Recognition of an oxidoreductase dimerisation domain by a nanobody

The target was a pyridine nucleotide-disulphide oxidoreductase dimerisation domain-containing protein from Pseudomonadota.

Target sequence: MDYANVPTAVFSTPPVGAVGLTEAEAAQRGEIDVYVSSFKPLKHTLTGRAERTMMKLVVDRASQRVLGLHMVGADAPEIVQGFAVALKCGATKRDFDATVGIHPTAAEEFVTLREKRN

Starting nanobody, numbered sequentially along the chain: EVQLVESGGGLVQPGGSLRLSCTTSTSLSDILFMGWYRQAPGKQRELVASIIGETIIYYADSMKGRFTISRDNARNTVFLEMNNLTTEDTAVYYCNAIGLSRGDWLVSYWGQGTQVTVSS

Backbone model:
């Protein structure tokens, strides 16, 4: 059984999901780009709740492979489970960027992230 | 394993203030969620305040305006400043951290709790 890129979740409030490496682990292997977004999902703004979602991609700069994908917020376990296949297949940031997002979903933010933190 | 050490609880009069601290054994950059929970006798544990990532802060409605959560990355510490305390704030306060362990598994870590008692 391959234990690399195993998706994982904690069913807290808000829920947390992750797959792949932390920033610290990835940075030990080479230079990385980190993309982070914080936003209010549209369906939550319609209900008047002001809960925010955080999404993070950890990307190897040289190869552009997505090494880590982390999410805190509503639906994080389900969304991360879906993206885990992409990481297992060696998806790159370019593959993410080339993917058309489904509007309005929270998950589309993972394929529309363009703003580097570092 | 990540360890959490809470401090700062104690006995305080109504209207008083306390500052709780939660120190982690790992860098806060490896933590996706840090939260303070409380549990009064006979009640369920409830979220008081949290920090998601580095900057996203949440407060439960009943604590809004009275409590402040913050972090100090250099000391690997998250604080909860509690002001204008009432007897209804009496509870055991727990620190929670959710982060990736070695091998890419999310784990929820809990401190042992610190007692806050508000009474005259």

All structures and effects on binding described here were computed by a prediction model, and none was measured in a laboratory.

The first mutant carried S29→T in CDR1 of the nanobody, and its predicted affinity was essentially unchanged. Threonine kept the hydroxyl of serine and added a methyl group. Neither the starting design nor the mutant could be placed reliably on the target, so no contacts could be compared. The starting design remained the baseline.

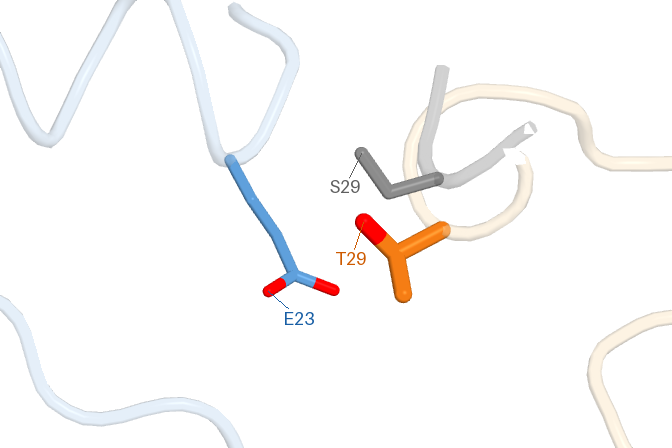
S29→T with target E23, showing the old side chain in gray, the new one in orange and the target in blue. Each close-up shows one of several predicted models, with close polar atoms joined by dashes; only those that persist from model to model count as bonds in the text.

When F33→H/L100→I was introduced, the modelled complex was weaker. The pair put a smaller, more polar ring in CDR1 and moved a side-chain branch closer to the backbone in CDR3. Without a dependable pose, the loss could not be traced to a contact or to either mutation alone.

For S108→D in CDR3, the prediction was that binding stayed about the same. The added negative charge left the position of the nanobody as uncertain as before, and the mutation was not kept.

Next came L106→G in CDR3, which lowered the predicted affinity relative to the baseline. Glycine removed a hydrophobic side chain and gave the backbone more freedom. Either change might have been costly, but there was no reliable interface against which to judge them.

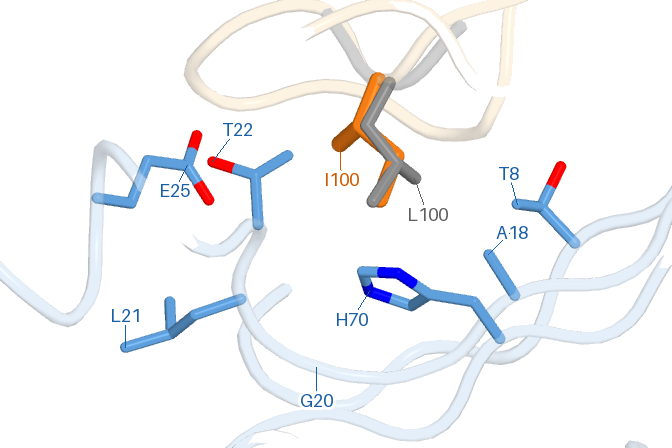
L100→I with target T8, A18, T22 and H70 among the surrounding residues.



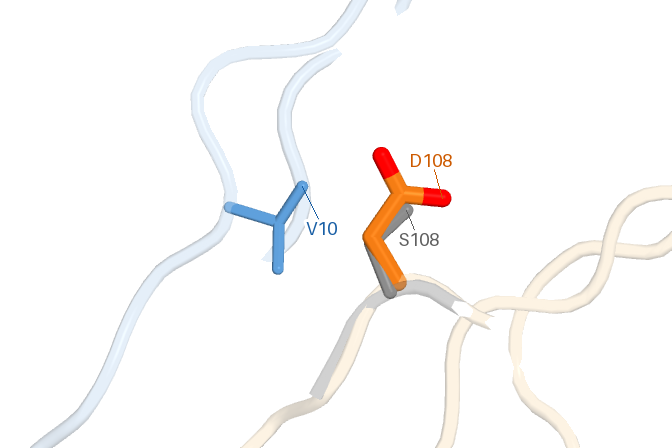
S108→D with target V10.



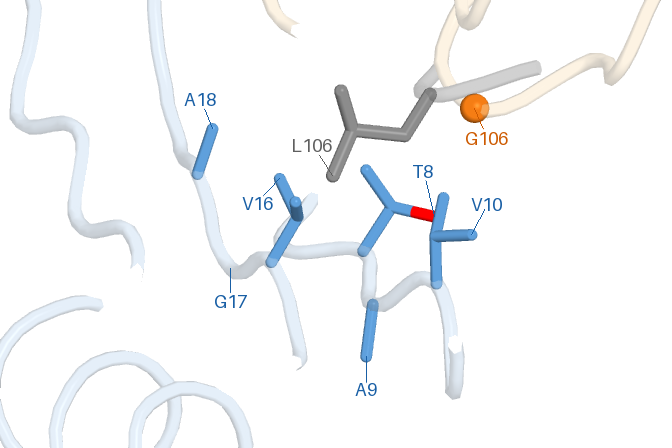
L106→G with target T8 to V10 and V16 to A18.

With L100→A/G103→Y, the computed complex was weaker. One CDR3 position lost most of its nonpolar side chain, while another exchanged a flexible glycine for a bulky ring. The pose remained unresolved, and the two effects could not be separated.

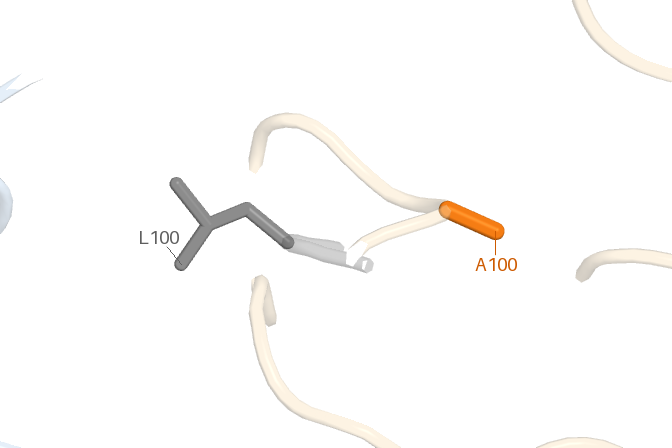
L100→A, with the old binder laid onto the new pose and no target residue near enough to draw.

The result for L32→R in CDR1 was poorer predicted binding. A long, positively charged side chain replaced a compact hydrophobic one. The position may have favored nonpolar character, although no contacts could yet be assigned to it.

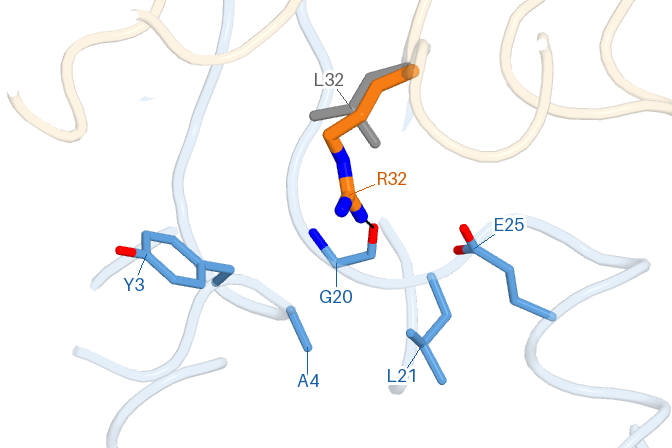
L32→R with target Y3, A4, G20, L21 and E25, the old binder laid onto the new pose.

Another CDR1 mutant, S29→D, had a lower predicted affinity than the baseline. Aspartate put a negative charge where there had been a neutral hydroxyl. Neither design settled into a definite pose, so the structures offered no explanation.

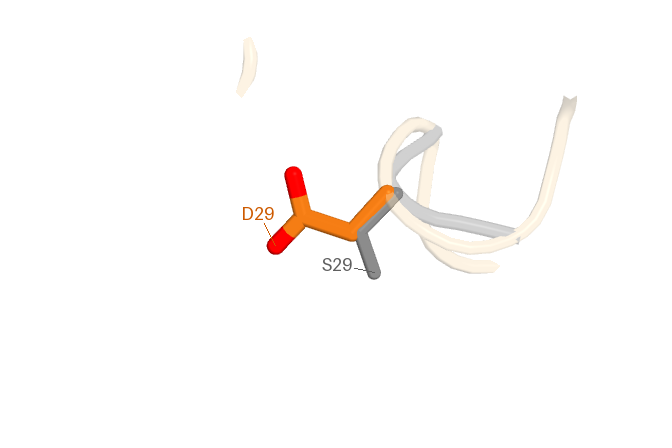
S29→D, with no target residue near enough to draw.

When S29→F was introduced, the modelled complex was far tighter, and this mutant became the baseline. The nanobody now adopted a well-defined pose in which F29 lay against target R117, a loop residue, and made a backbone hydrogen bond to target K56 in a strand. An aromatic ring offers a broad face to the aliphatic stem and flat, charged head of an arginine. That packing, which serine, threonine and aspartate could not match, plausibly held CDR1 where its backbone could form the bond.

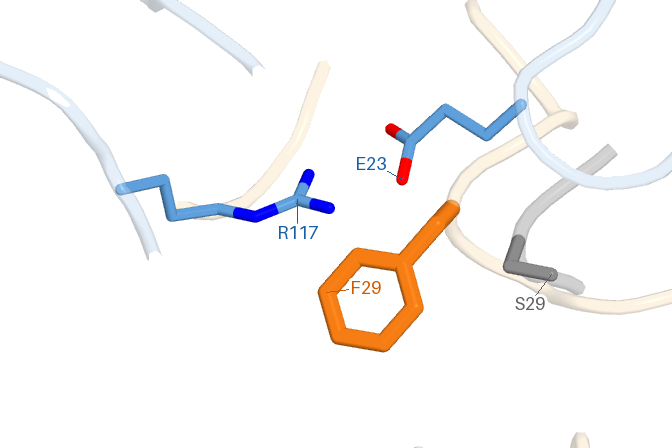
S29→F with target E23 and R117.

For L32→F in CDR1, the prediction was much poorer binding. L32 had rested against V16 and H70 on the strands of the target, whereas the mutant could no longer be placed with confidence. Since phenylalanine is also hydrophobic, and arginine had fared poorly earlier, the site appeared to select for the size and shape of leucine as well as its nonpolar character.

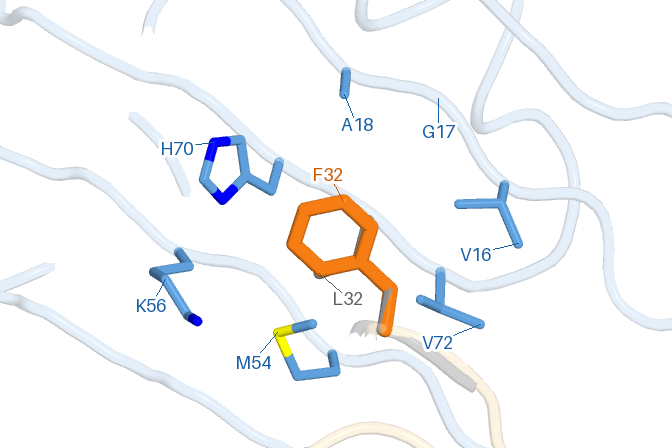
L32→F with target residues including V16, M54, K56, H70 and V72.

In the case of F29→Q/L100→T, predicted affinity fell far below the baseline. F29 in CDR1 had engaged target K56 and R117, and L100 in CDR3 had packed against target A18, T22 and H70. With polar side chains at both positions, the defined pose disappeared. Loss of nonpolar packing was a likely cause, but the share belonging to each mutation was unknown.

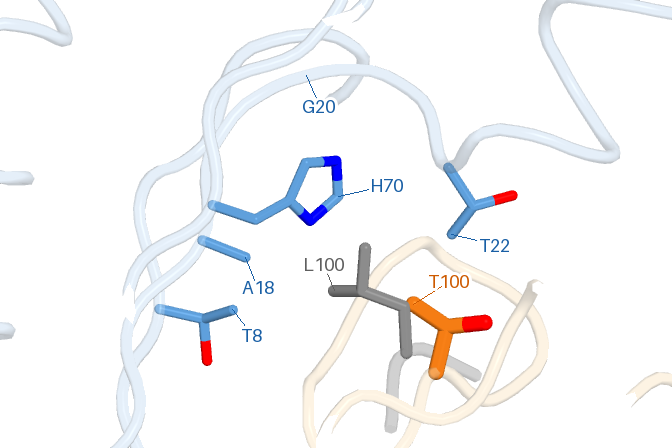
L100→T with target T8, A18, G20, T22 and H70.

Introducing F33→Y/D104→G made the computed complex tighter, and both mutations were carried forward. In CDR1, Y33 lay against target P14 just as F33 had. In CDR3, D104 had held a negative charge close to that of target E25, while G104 only grazed target V6 and T8. Relief of charge repulsion was the simplest reading, although neither mutation was tested alone and the tyrosine hydroxyl might also have contributed.

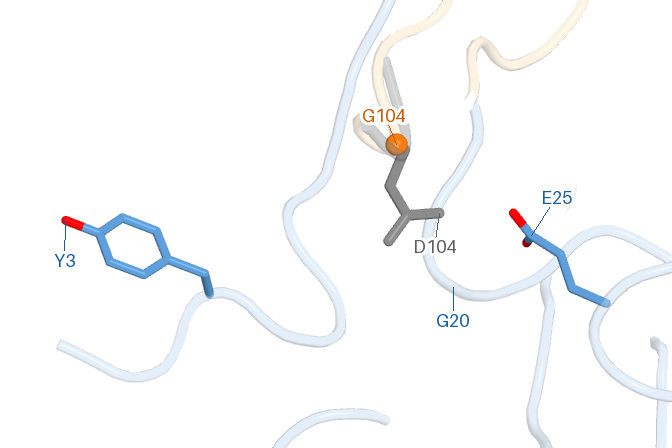
D104→G with target Y3, G20 and E25.

The outcome of I56→L in CDR2 was improved predicted binding, and the mutation joined the baseline. I56 had contacted the target strand residues S38, R52, T53 and M54. Leucine gave up M54, kept the others and added a backbone hydrogen bond to R52.

The surrounding contacts changed too. Binder S50 gained a hydrogen bond to target R52, and binder I52 and Y58 packed against the same arginine. Meanwhile, the salt bridge from binder E54 to target R117 was lost, as was the hydrogen bond from binder T55 to target S38. Moving the side-chain branch away from the backbone may have let CDR2 close around R52, which apparently outweighed those losses.

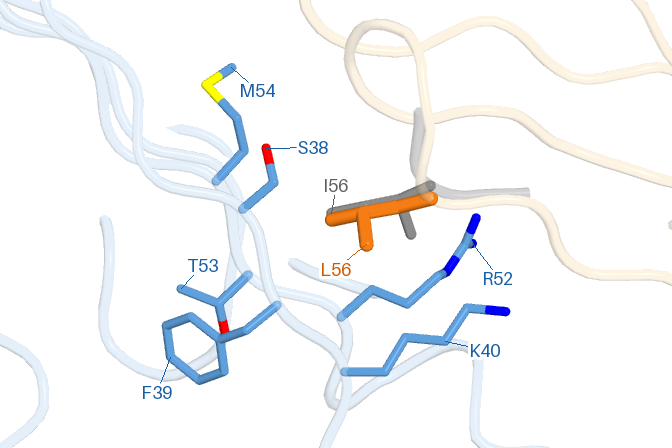
I56→L with target S38 to K40 and R52 to M54.

The next mutant, S50→I in CDR2, had a sharply lower predicted affinity than the baseline. Serine had formed a hydrogen bond with target R52, whereas isoleucine, lacking a hydroxyl, made only glancing contact with target T13. The backbone bond from binder L56 to R52 also vanished. Binder E54 regained its salt bridge to target R117, but this evidently did not make up for the disruption around R52.

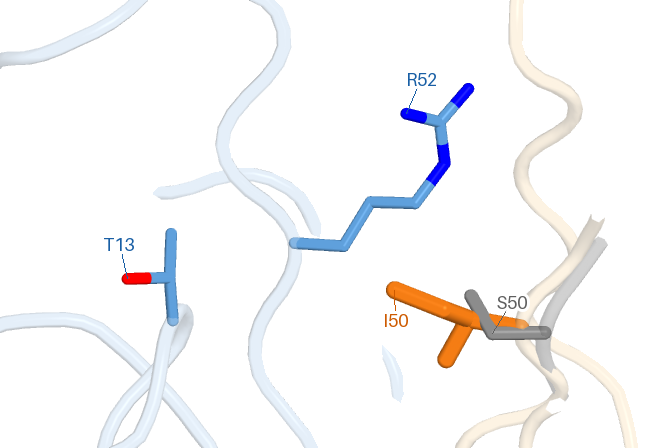
S50→I with target T13 and R52.

When L32→E/I52→E was introduced, the modelled complex was far weaker and had no reliable pose. L32 in CDR1 had covered target V16 and H70, and I52 in CDR2 had fitted against target P14, R52, M54 and V72. Burying carboxylates against these largely nonpolar surfaces would strip them of water, a cost that the nearby arginine presumably could not repay. Either mutation, or both, could have caused the loss.

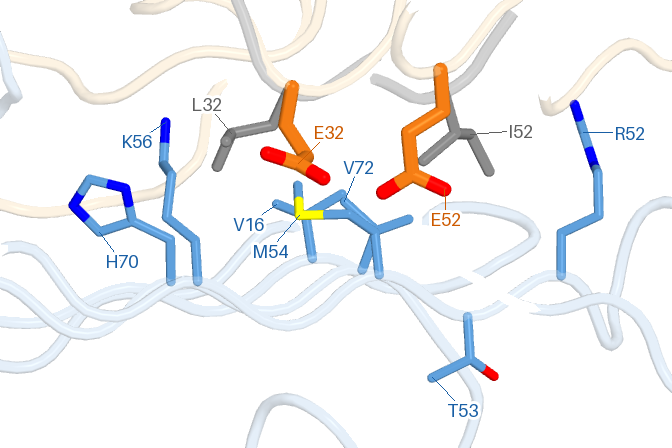
L32→E/I52→E laid onto the earlier pose, with target residues including V16, R52, M54, H70 and V72.

For I98→M/G103→A in CDR3, the prediction was much poorer binding. I98 had packed against target V10 and V16, G103 had made no consistent contact, and the mutant lacked a dependable pose. Methionine may have fitted the valines less well than the branched isoleucine, or alanine may have restricted a loop shape that needed glycine. The double mutant could not distinguish these possibilities.

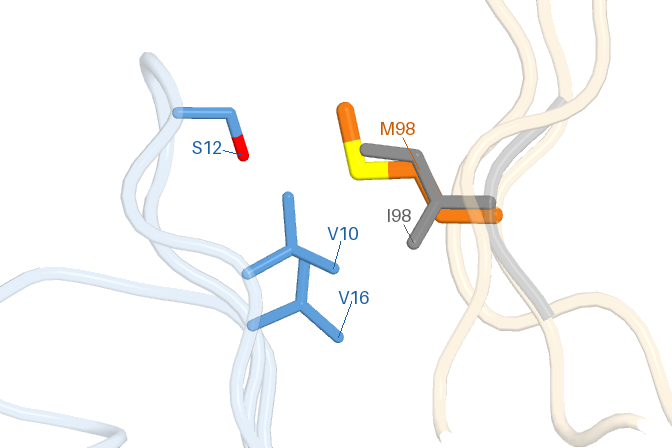
I98→M with target V10, S12 and V16.

In the case of F29→M in CDR1, predicted affinity dropped far below the baseline. Methionine kept neither the packing on target R117 nor the backbone bond to target K56, and found no stable partner. Binder D30 also lost its hydrogen bond to the backbone of target A24, binder S50 its bond to target R52, and binder I52 its contact with target P14. Instead, binder E54 paired with target R117, and binder R102 and G103 engaged target E25. These widespread changes suggested that the ring helped set the whole pose, and that a flexible hydrophobic chain was no substitute.

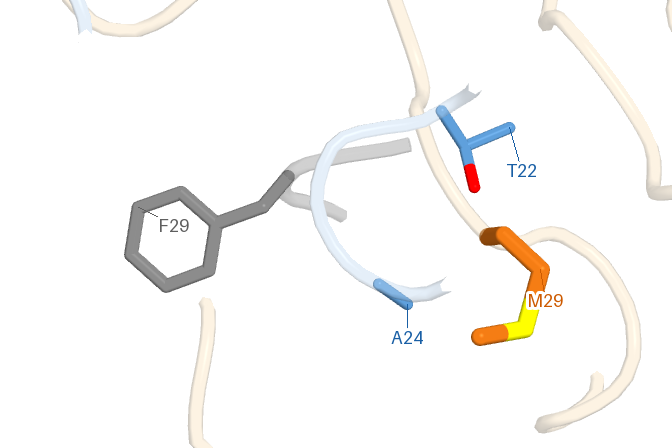
F29→M with target T22 and A24, the old binder laid onto the new pose.

The best design overall carried S29→F/F33→Y/I56→L/D104→G. It had a confidently modelled interface and was predicted to bind far better than the starting nanobody.

Final sequence: EVQLVESGGGLVQPGGSLRLSCTTSTSLFDILYMGWYRQAPGKQRELVASIIGETLIYYADSMKGRFTISRDNARNTVFLEMNNLTTEDTAVYYCNAIGLSRGGWLVSYWGQGTQVTVSS

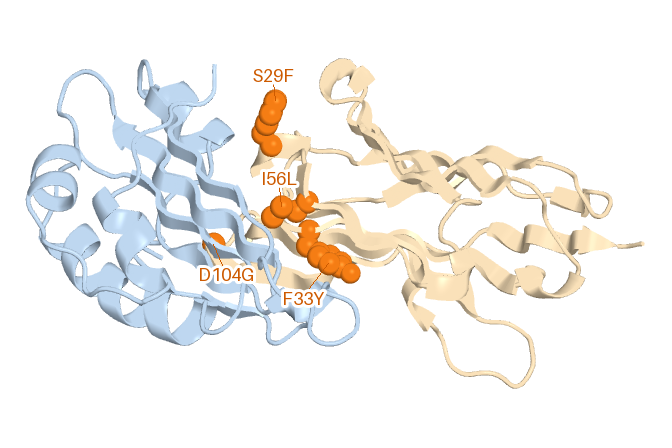
The final complex, with the target in pale blue, the binder in pale orange and the side chains that differ from the start as orange spheres.

In CDR1, the predictions favored phenylalanine at position 29, packed against target R117 with a backbone bond to target K56, and leucine at 32 against target V16 and H70. Between them, D30 hydrogen-bonded to the backbone of target helix residues E23 and A24, despite the nearby charge of E23.

In CDR2, they favored a cluster around target R52: a small hydrogen-bonding serine at 50, a nonpolar isoleucine at 52, leucine at 56 and tyrosine at 58. Binder Y58 and framework L47 also contacted target R49.

In CDR3, the favored design laid aliphatic side chains across the target strands. I98 met target V10 and V16, L100 met target A18 and the loop residue T22, and L106 covered target T8, A9 and V16 to A18, with a backbone bond to T8. Binder W105 rested on target V6. The roles of binder D30, L47, Y58 and W105 were inferred from contacts alone, since none was mutated.

The predictions argued against non-aromatic replacements for F29, a charge or a ring at 32, a bulky nonpolar residue at 50 and removal of the side chain at 106. Less directly, the double mutants argued against polar replacements at 52 and 100, larger residues at 103 and an acid at 104 near target E25. Throughout, close nonpolar fit supported by hydrogen bonds appeared to count for more than the salt bridge available between binder E54 and target R117.